The target is a MogA/MoaB family molybdenum cofactor biosynthesis protein.

Target sequence: MKTQPKLGASLHAVVITVSDRSARGEREDQSGPAAVDALADAGIPCGPARVVPDGVESVSGAIAAALGDGSRLIITTGGTGVAPRDLTPEGTRPLLRTLLPGISERMRQVNAATIPTAVLSRGIAGIADSVGNRGALVVNLPGSVGGVLDGVTLLAPLVRHVIDQLDGGDH

Starting binder sequence: MSKEDIREFGRKLYKNYLENAEEPDTEGMKEILRETLEELMEKYHGDDFDDDIDDIMDDLDELD

Predicted structure:
């Protein structure tokens, strides 16, 4: 049972899976549901993951729509490698007003302890403006289930602090 | 949520996009924003928003 409610009793969170094959129905999305379940276990419920294709415009569109929904936490999974269609950071960056590079650096460090190639991840994190003049935390996670679980484990204790700062700093 | 809040959301997002995108796709981002802003207007203000959306899109064109 969760005993620590968040400021502003409801947190609107969105998980976006970025994958050409999942968007075409050619591969079952495993990382999106894993992120949703891990967030729920941490007391941050959200709806089912939204699946979109790889690409700058696809990612930017999905994030913009989530910001328009009033989301305070937006997590992407997939598209953070070096393959030609891995463009999630490029679709994310233009929407951020503030970069939080320490989050992404820490996630790579934690994951690289067991998977050395994790240092190749190009994922970013930062703050975007959600509708209603509120800030939202946006974080790119790797496309693997393990990477998603590591990422949510790192993020969950930080989310309340970030939202508190965004809300308290605005007063 | 007021119409001015929706207008400010659209302008801030587009301005930040223009400042940070290396090779901006202004037509594509405006289409995304139009759809998002229309959903917001319908949710909070019903079906009388076509002029408001057109005004916001004009504001975005001025930022180009």
């Amino acid at each position: 049972m969760k005993t620590q409610p968040k400021l502003g009793a409801s947190l609107h969170a969105v998980v976006i899976t970025v994958s050409d094959r999942s968007a075409r129905g050619e591969r079952e999305d495993q990382s999106g549901p894993a992120a949703v379940d891990a967030l729920a276990d941490a007391g941050i419920p959200c709806g089912p993951a939204r699946v979109v294709p790889d690409g700058v415009e696809s990612v930017s569109g999905a994030i913009a729509a989530a910001l328009g929904d009033g989301s305070r936490l937006i997590i992407t999974t997939g598209g953070t490698g070096v393959a030609p269609r891995d463009l999630t950071p490029e679709g994310t960056r233009p929407l951020l007003r503030t970069l939080l590079p320490g989050i992404s650096e820490r996630m790579r460090q934690v994951n690289a302890a067991t998977i050395p190639t994790a240092v190749l991840s190009r994922g970013i994190a930062g703050i975007a403006d959600s509708v209603g003049n509120r800030g939202a935390l946006v974080v790119n996670l790797p496309g693997s289930v393990g990477g998603v679980l590591d990422g949510v484990t790192l993020l969950a204790p930080l989310v309340r602090h970030v939202i508190d700062q965004l809300d308290g700093g605005d007063h | 949520m007021s119409k001015e809040d929706i207008r400010e959301f659209g302008r801030k997002l587009y301005k930040n996009y223009l400042e940070n995108a290396e090779e901006p796709d202004t037509e594509g981002m405006k289409e995304i924003l139009r759809e998002t802003l229309e959903e917001l207007m319908e949710k909070y203000h019903g079906d009388d928003f076509d002029d408001d959306i057109d005004d916001i899109m004009d504001d975005l064109d001025e930022l180009d």

Nothing here is measured: every structure and every effect on binding is a model's prediction.

The first candidate is F9Y/L13S, in the binder's first helix. F9 rests against target L67, G68, S130 and V131, and L13 against target A64 and L95. Predicted binding after F9Y/L13S is greatly reduced, and the starting design remains the reference. No reliable complex emerges. Both substitutions put a hydroxyl on a largely nonpolar surface, and either could be responsible.

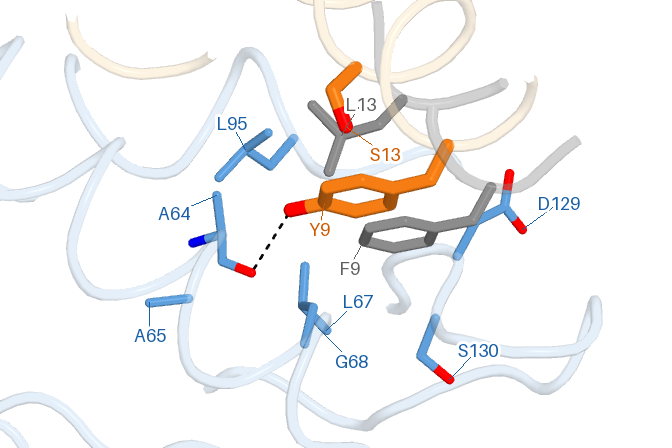
F9Y/L13S near target A64, L67, G68 and L95, with old side chains in gray, new ones in orange and target residues in blue. In every panel, a dashed line is a polar contact in that particular model; the discussion ignores those that don't recur across predictions.

M1V/F9Y/D25G pairs the same tyrosine with two loop substitutions. M1 touches target V131, while D25 sits near the like-charged target E57. The model suggests that affinity ends up far lower than the reference's. The binder has no dependable placement, so any relief from removing the charge cannot be seen.

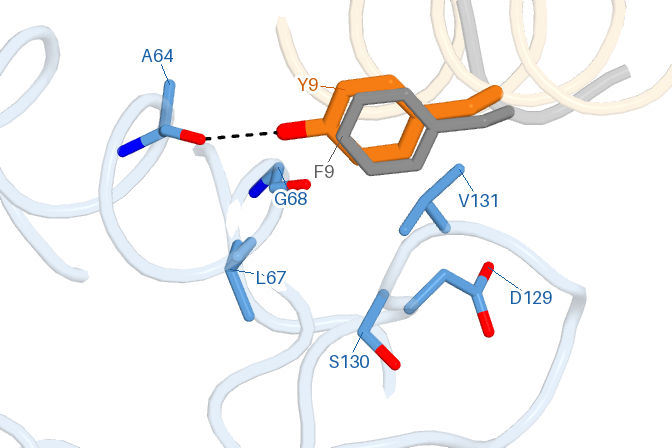
F9Y beside target L67, G68, S130 and V131.

F9L/M29Q replaces the F9 ring and a second-helix methionine that grazes target S60 and L95. The pair is expected to weaken binding severely, leaving the docking uncertain. Leucine may cover the ring's patch poorly, though the more polar glutamine could also contribute.

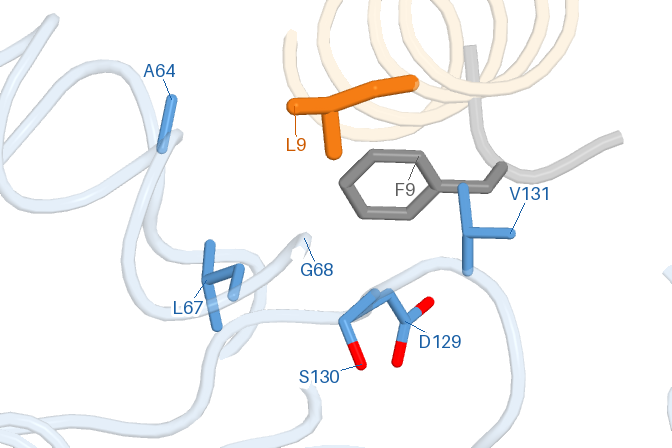
F9L among target L67, G68, S130 and V131.

L13A shortens the leucine lying against target A64 and L95. All told, this variant is predicted to bind much more weakly, with no trustworthy binding mode. Alanine is nonpolar and suits a helix, so the likely problem is the lost bulk.

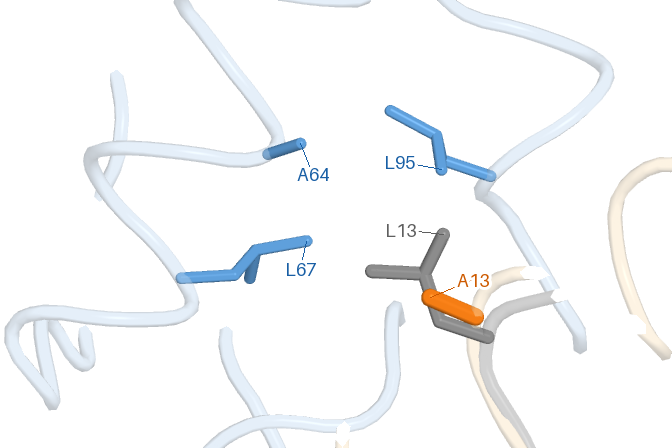
L13A facing target A64, L67 and L95.

N16R/E19K alters the first helix. N16 hydrogen-bonds to the backbone of target P94, L95 and L96 and leans on R97; E19 has no lasting target contact. Predicted binding moves upward, and this candidate becomes the reference. R16 lies along target L95, L96 and R97 and forms a salt bridge with D129. Binder K12 now packs against that aspartate, and binder N20 hydrogen-bonds to the target's P94 backbone. Arginine's reach and charge probably help, although K19, which makes no steady contact, is not tested separately.

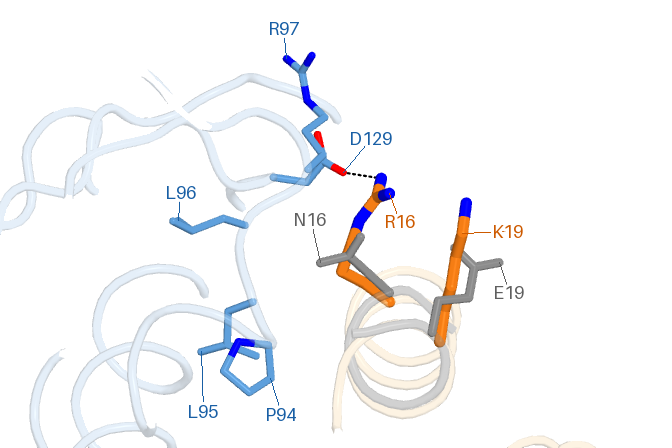
N16R/E19K with target P94, L95, L96, R97 and D129.

K12F/R16K/I32T changes both residues touching target D129, of which K12 also hydrogen-bonds to N133, plus a second-helix isoleucine against target G61. Computed binding after these substitutions is sharply reduced, and the complex is unresolved. Losing K12's charge, arginine's branched tip or I32's nonpolar surface could each matter.

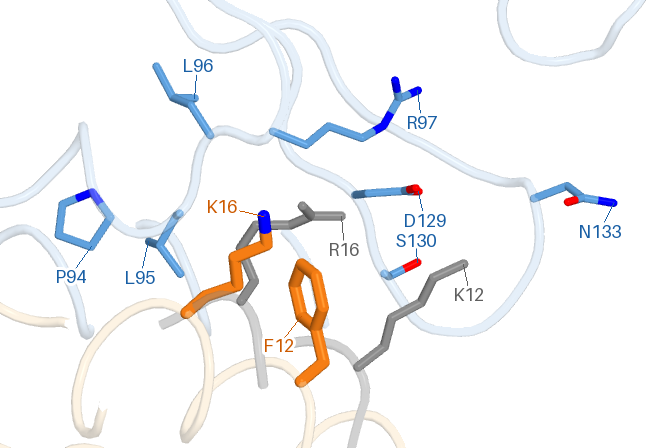
R16K and K12F near target L96, R97, D129 and N133.

D25N neutralizes the loop aspartate that touches target E57. The model leaves affinity about where it was, so the reference keeps D25. Asparagine retains the contact and adds a hydrogen bond to E57. Trading repulsion for a hydrogen bond may be worth little where water can screen the charges.

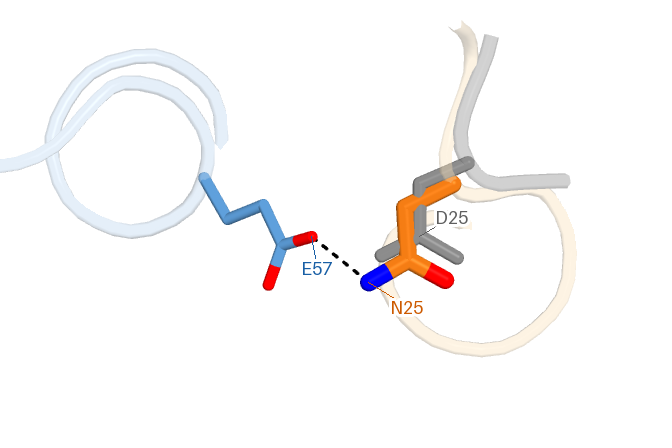
D25N next to target E57.

R16W/D25K replaces the arginine bridging to target D129 and reverses the charge facing target E57. It is expected to weaken binding greatly, and yields no convincing pose. Tryptophan cannot form the salt bridge, a plausible cause, though the lysine's share is unknown.

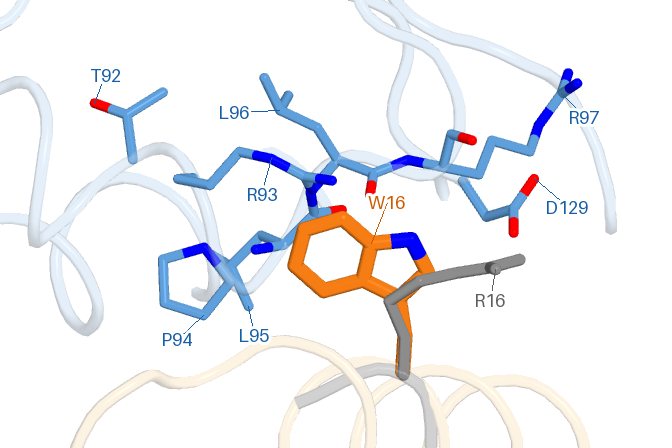
R16W, with the variant overlaid on the earlier design's pose, near target L95, L96, R97 and D129.

F9Y/N20Y changes the ring by target V131 and an asparagine that touches target P94 and hydrogen-bonds to the backbone of P94 and L96. Overall, the variant is predicted to bind far more weakly, without a settled orientation. The added hydroxyl and the removed amide are both possible causes.

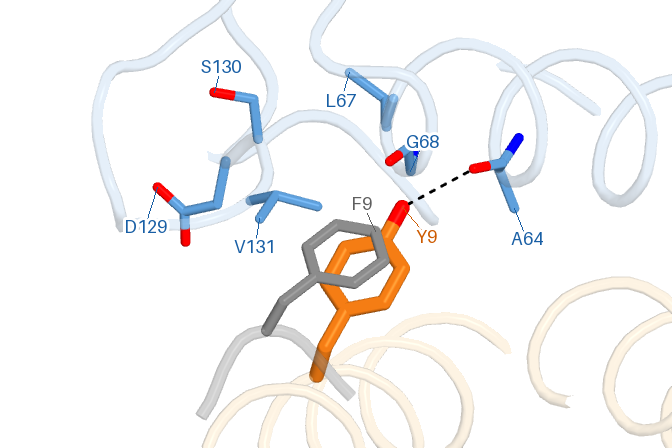
F9Y near target L67, G68, D129 and V131.

T36I replaces a second-helix threonine that only brushes target A64, A65 and G68. The direction of predicted binding is steeply upward, and I36 joins the reference. Isoleucine packs against both alanines. Their small side chains and the neighboring glycine offer a shallow nonpolar surface, which a larger side chain without a hydroxyl probably covers better.

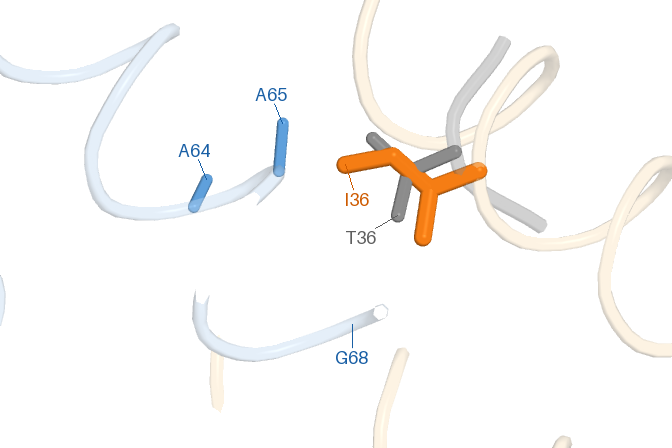
T36I opposite target A64, A65 and G68.

In E39K/L40A/D50E, second-helix E39 lies near the like-charged target D69, L40 now just skims target G68 and V131, and third-helix D50 has no lasting target contact. Predicted binding is improved, and all three substitutions are carried forward. Neither K39 nor E50 holds a target contact, A40 grazes G68, and binder M1 gains contact with target G132. Relief of repulsion is a reasonable explanation, but no substitution is isolated.

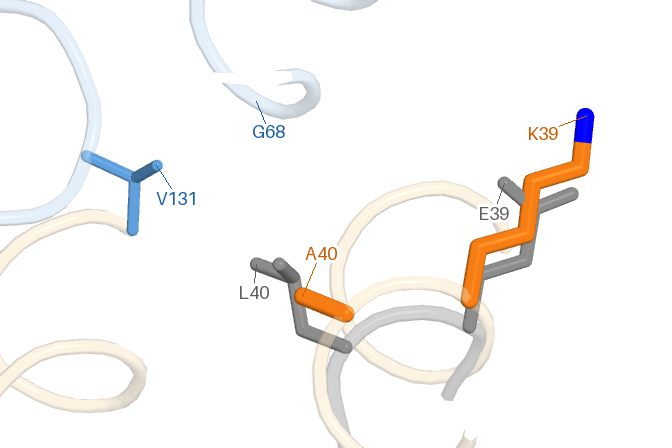
L40A and E39K with target G68 and V131.

A21E changes a loop alanine resting on target P94. The model puts affinity lower than before, so A21 stays. Glutamate still touches P94, but binder D25 loses its packing on target E57, and binder M29 its contact with target S60. The larger, charged side chain may displace the loop.

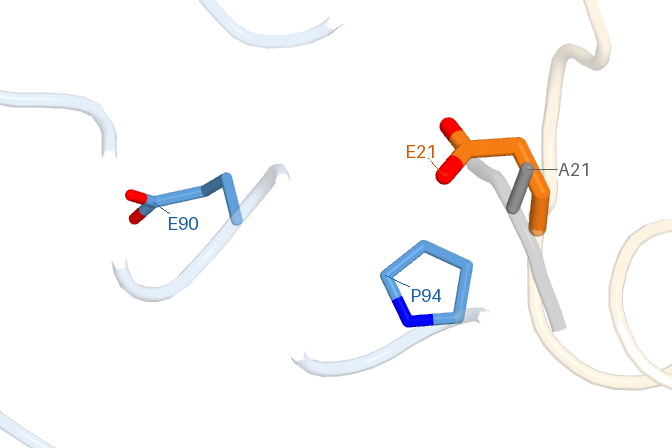
A21E near target E90 and P94.

F9Y now comes alone, at the ring contacting target L67, G68, S130 and V131. It is expected to weaken binding. Tyrosine hydrogen-bonds to the backbone of target D129 and keeps S130 and V131, but leaves L67 and G68. Binder L13 loses target A64, which binder M29 picks up. The new hydrogen bond apparently fails to repay the disturbed nonpolar packing.

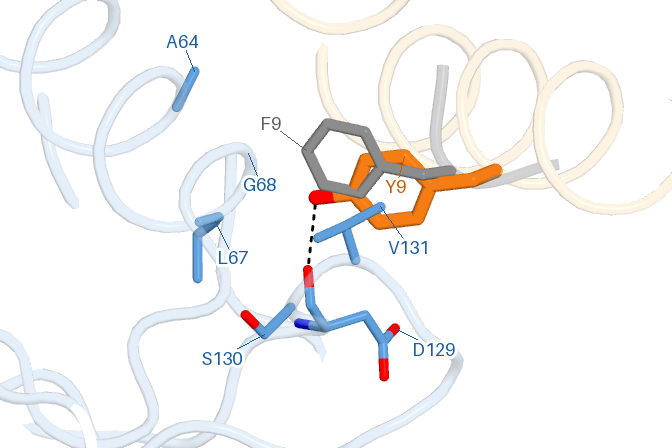
F9Y amid target L67, G68, D129, S130 and V131.

F9K/R16E/I36V changes that ring, the arginine paired with target D129, and the isoleucine covering target A64, A65 and G68. Taken together, these are predicted to make binding much weaker, and no credible complex forms in the model. Charge on a nonpolar patch, an acid facing an acid and a shorter side chain at 36 could all contribute.

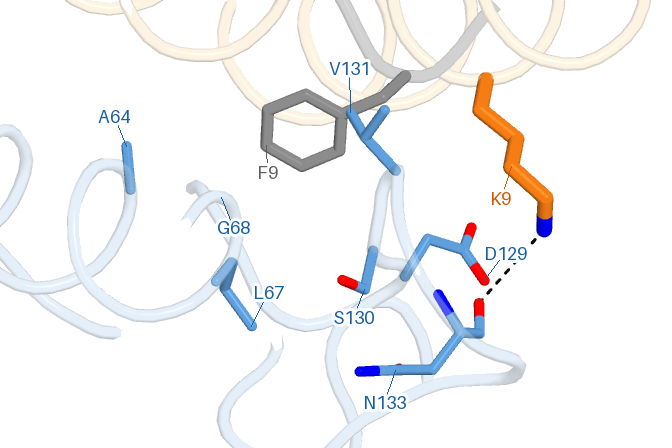
F9K beside target L67, G68, S130 and V131.

D5Y replaces a first-helix aspartate in faint contact with target V131 and G132. Predicted binding shifts downward, and the reference keeps D5. Tyrosine does pack against target G132 and N133, so the contacts do not explain the decline.

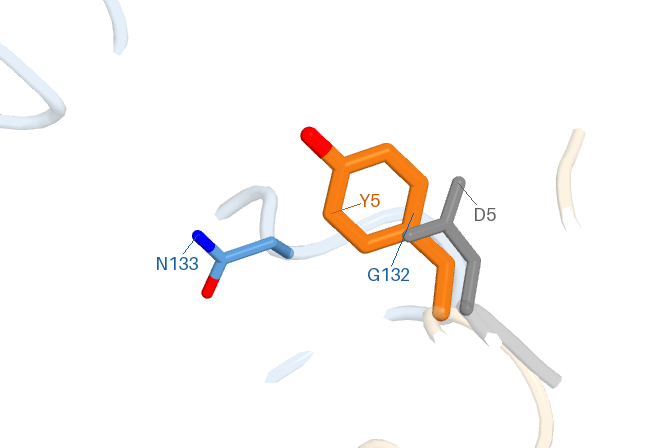
D5Y alongside target G132 and N133.

F9Y/N20I/D25K alters the ring by target L67, the asparagine on target P94 and the aspartate by target E57. Modelled binding is greatly reduced, with the binder's position left in doubt. F9Y is unfavorable by itself, and the other two may deepen the loss.

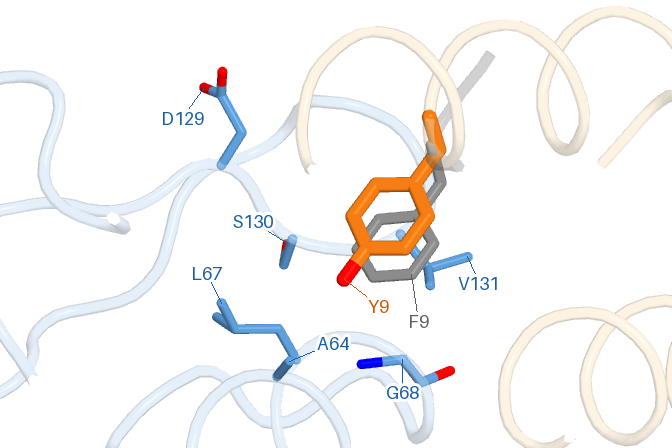
F9Y with target A64, L67, G68 and V131.

K12R/R16I changes the lysine touching target D129 and N133 and the arginine spanning target L95, L96, R97 and D129. The model suggests far lower affinity. R12 takes over the salt bridge to D129, but no longer bonds to N133 and approaches the positive target R97. I16 keeps only L95 and R97, and binder D25 and M29 lose their packing. The salt bridge seemingly cannot just be moved to another position.

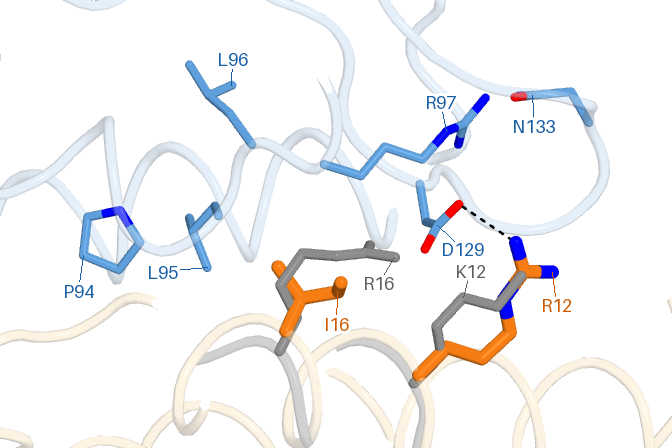
R16I and K12R around target L95, R97, D129 and N133.

L13F/I32H puts rings in place of the leucine on target A64 and L95 and the isoleucine on target G61. It is expected to weaken binding. F13 adds target L67 and H32 keeps G61, but binder Y17 comes away from target P94 and L95. Extra bulk at either site may prop the surfaces apart.

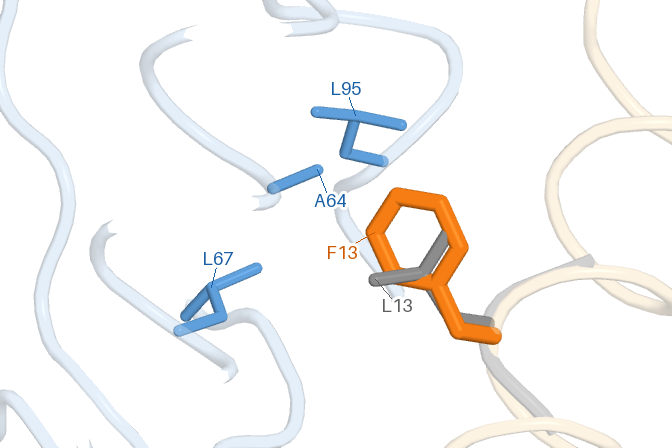
L13F against target A64, L67 and L95.

N20Y/M29F/E50D enlarges the residues on target P94 and S60 and restores aspartate at 50, which has no steady target contact. On balance, the variant is predicted to bind more weakly. Y20 adds target R93 and F29 adds target A64, yet binder Y17 again loses P94 and L95. The new contacts may come at the expense of a better existing fit.

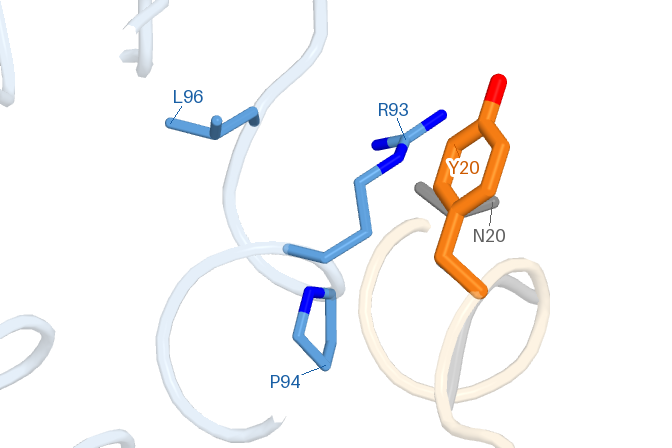
N20Y near target R93, P94 and L96.

The best design is the reference carrying N16R/E19K/T36I/E39K/L40A/D50E. It has a confidently modelled interface and is predicted to bind far better than the start.

Final binder sequence: MSKEDIREFGRKLYKRYLKNAEEPDTEGMKEILREILEKAMEKYHGDDFEDDIDDIMDDLDELD

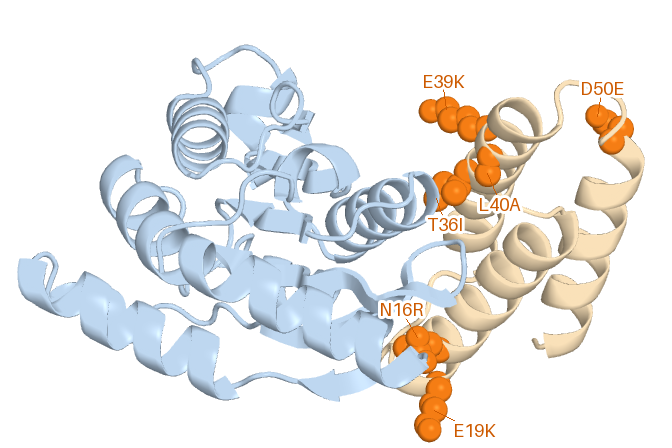
The whole final complex, with the target in pale blue, the binder in pale orange and side chains that differ from the start as orange spheres.

For this target, the predictions favor closely fitted nonpolar side chains: binder F9 on target L67, G68, S130 and V131, binder L13 on target A64 and L95, and binder I36 on target A64, A65 and G68, the clearest single gain. Beside them, they favor the long, positive binder R16 reaching target D129, with binder K12 bonding to target N133. Binder Y17, N20 and a small A21 cover target P94, while binder M29 and I32 rest on target S60 and G61.

The predictions argue against tyrosine at binder position 9 or 5, shrinking 13 and glutamate at 21. Replacing R16 and enlarging 13, 20 or 29 also fare poorly, though only in combinations. Removing the acid near target D69 may help, whereas neutralizing the one near target E57 changes little. An added contact is no guarantee of better predicted binding, especially when it costs existing packing.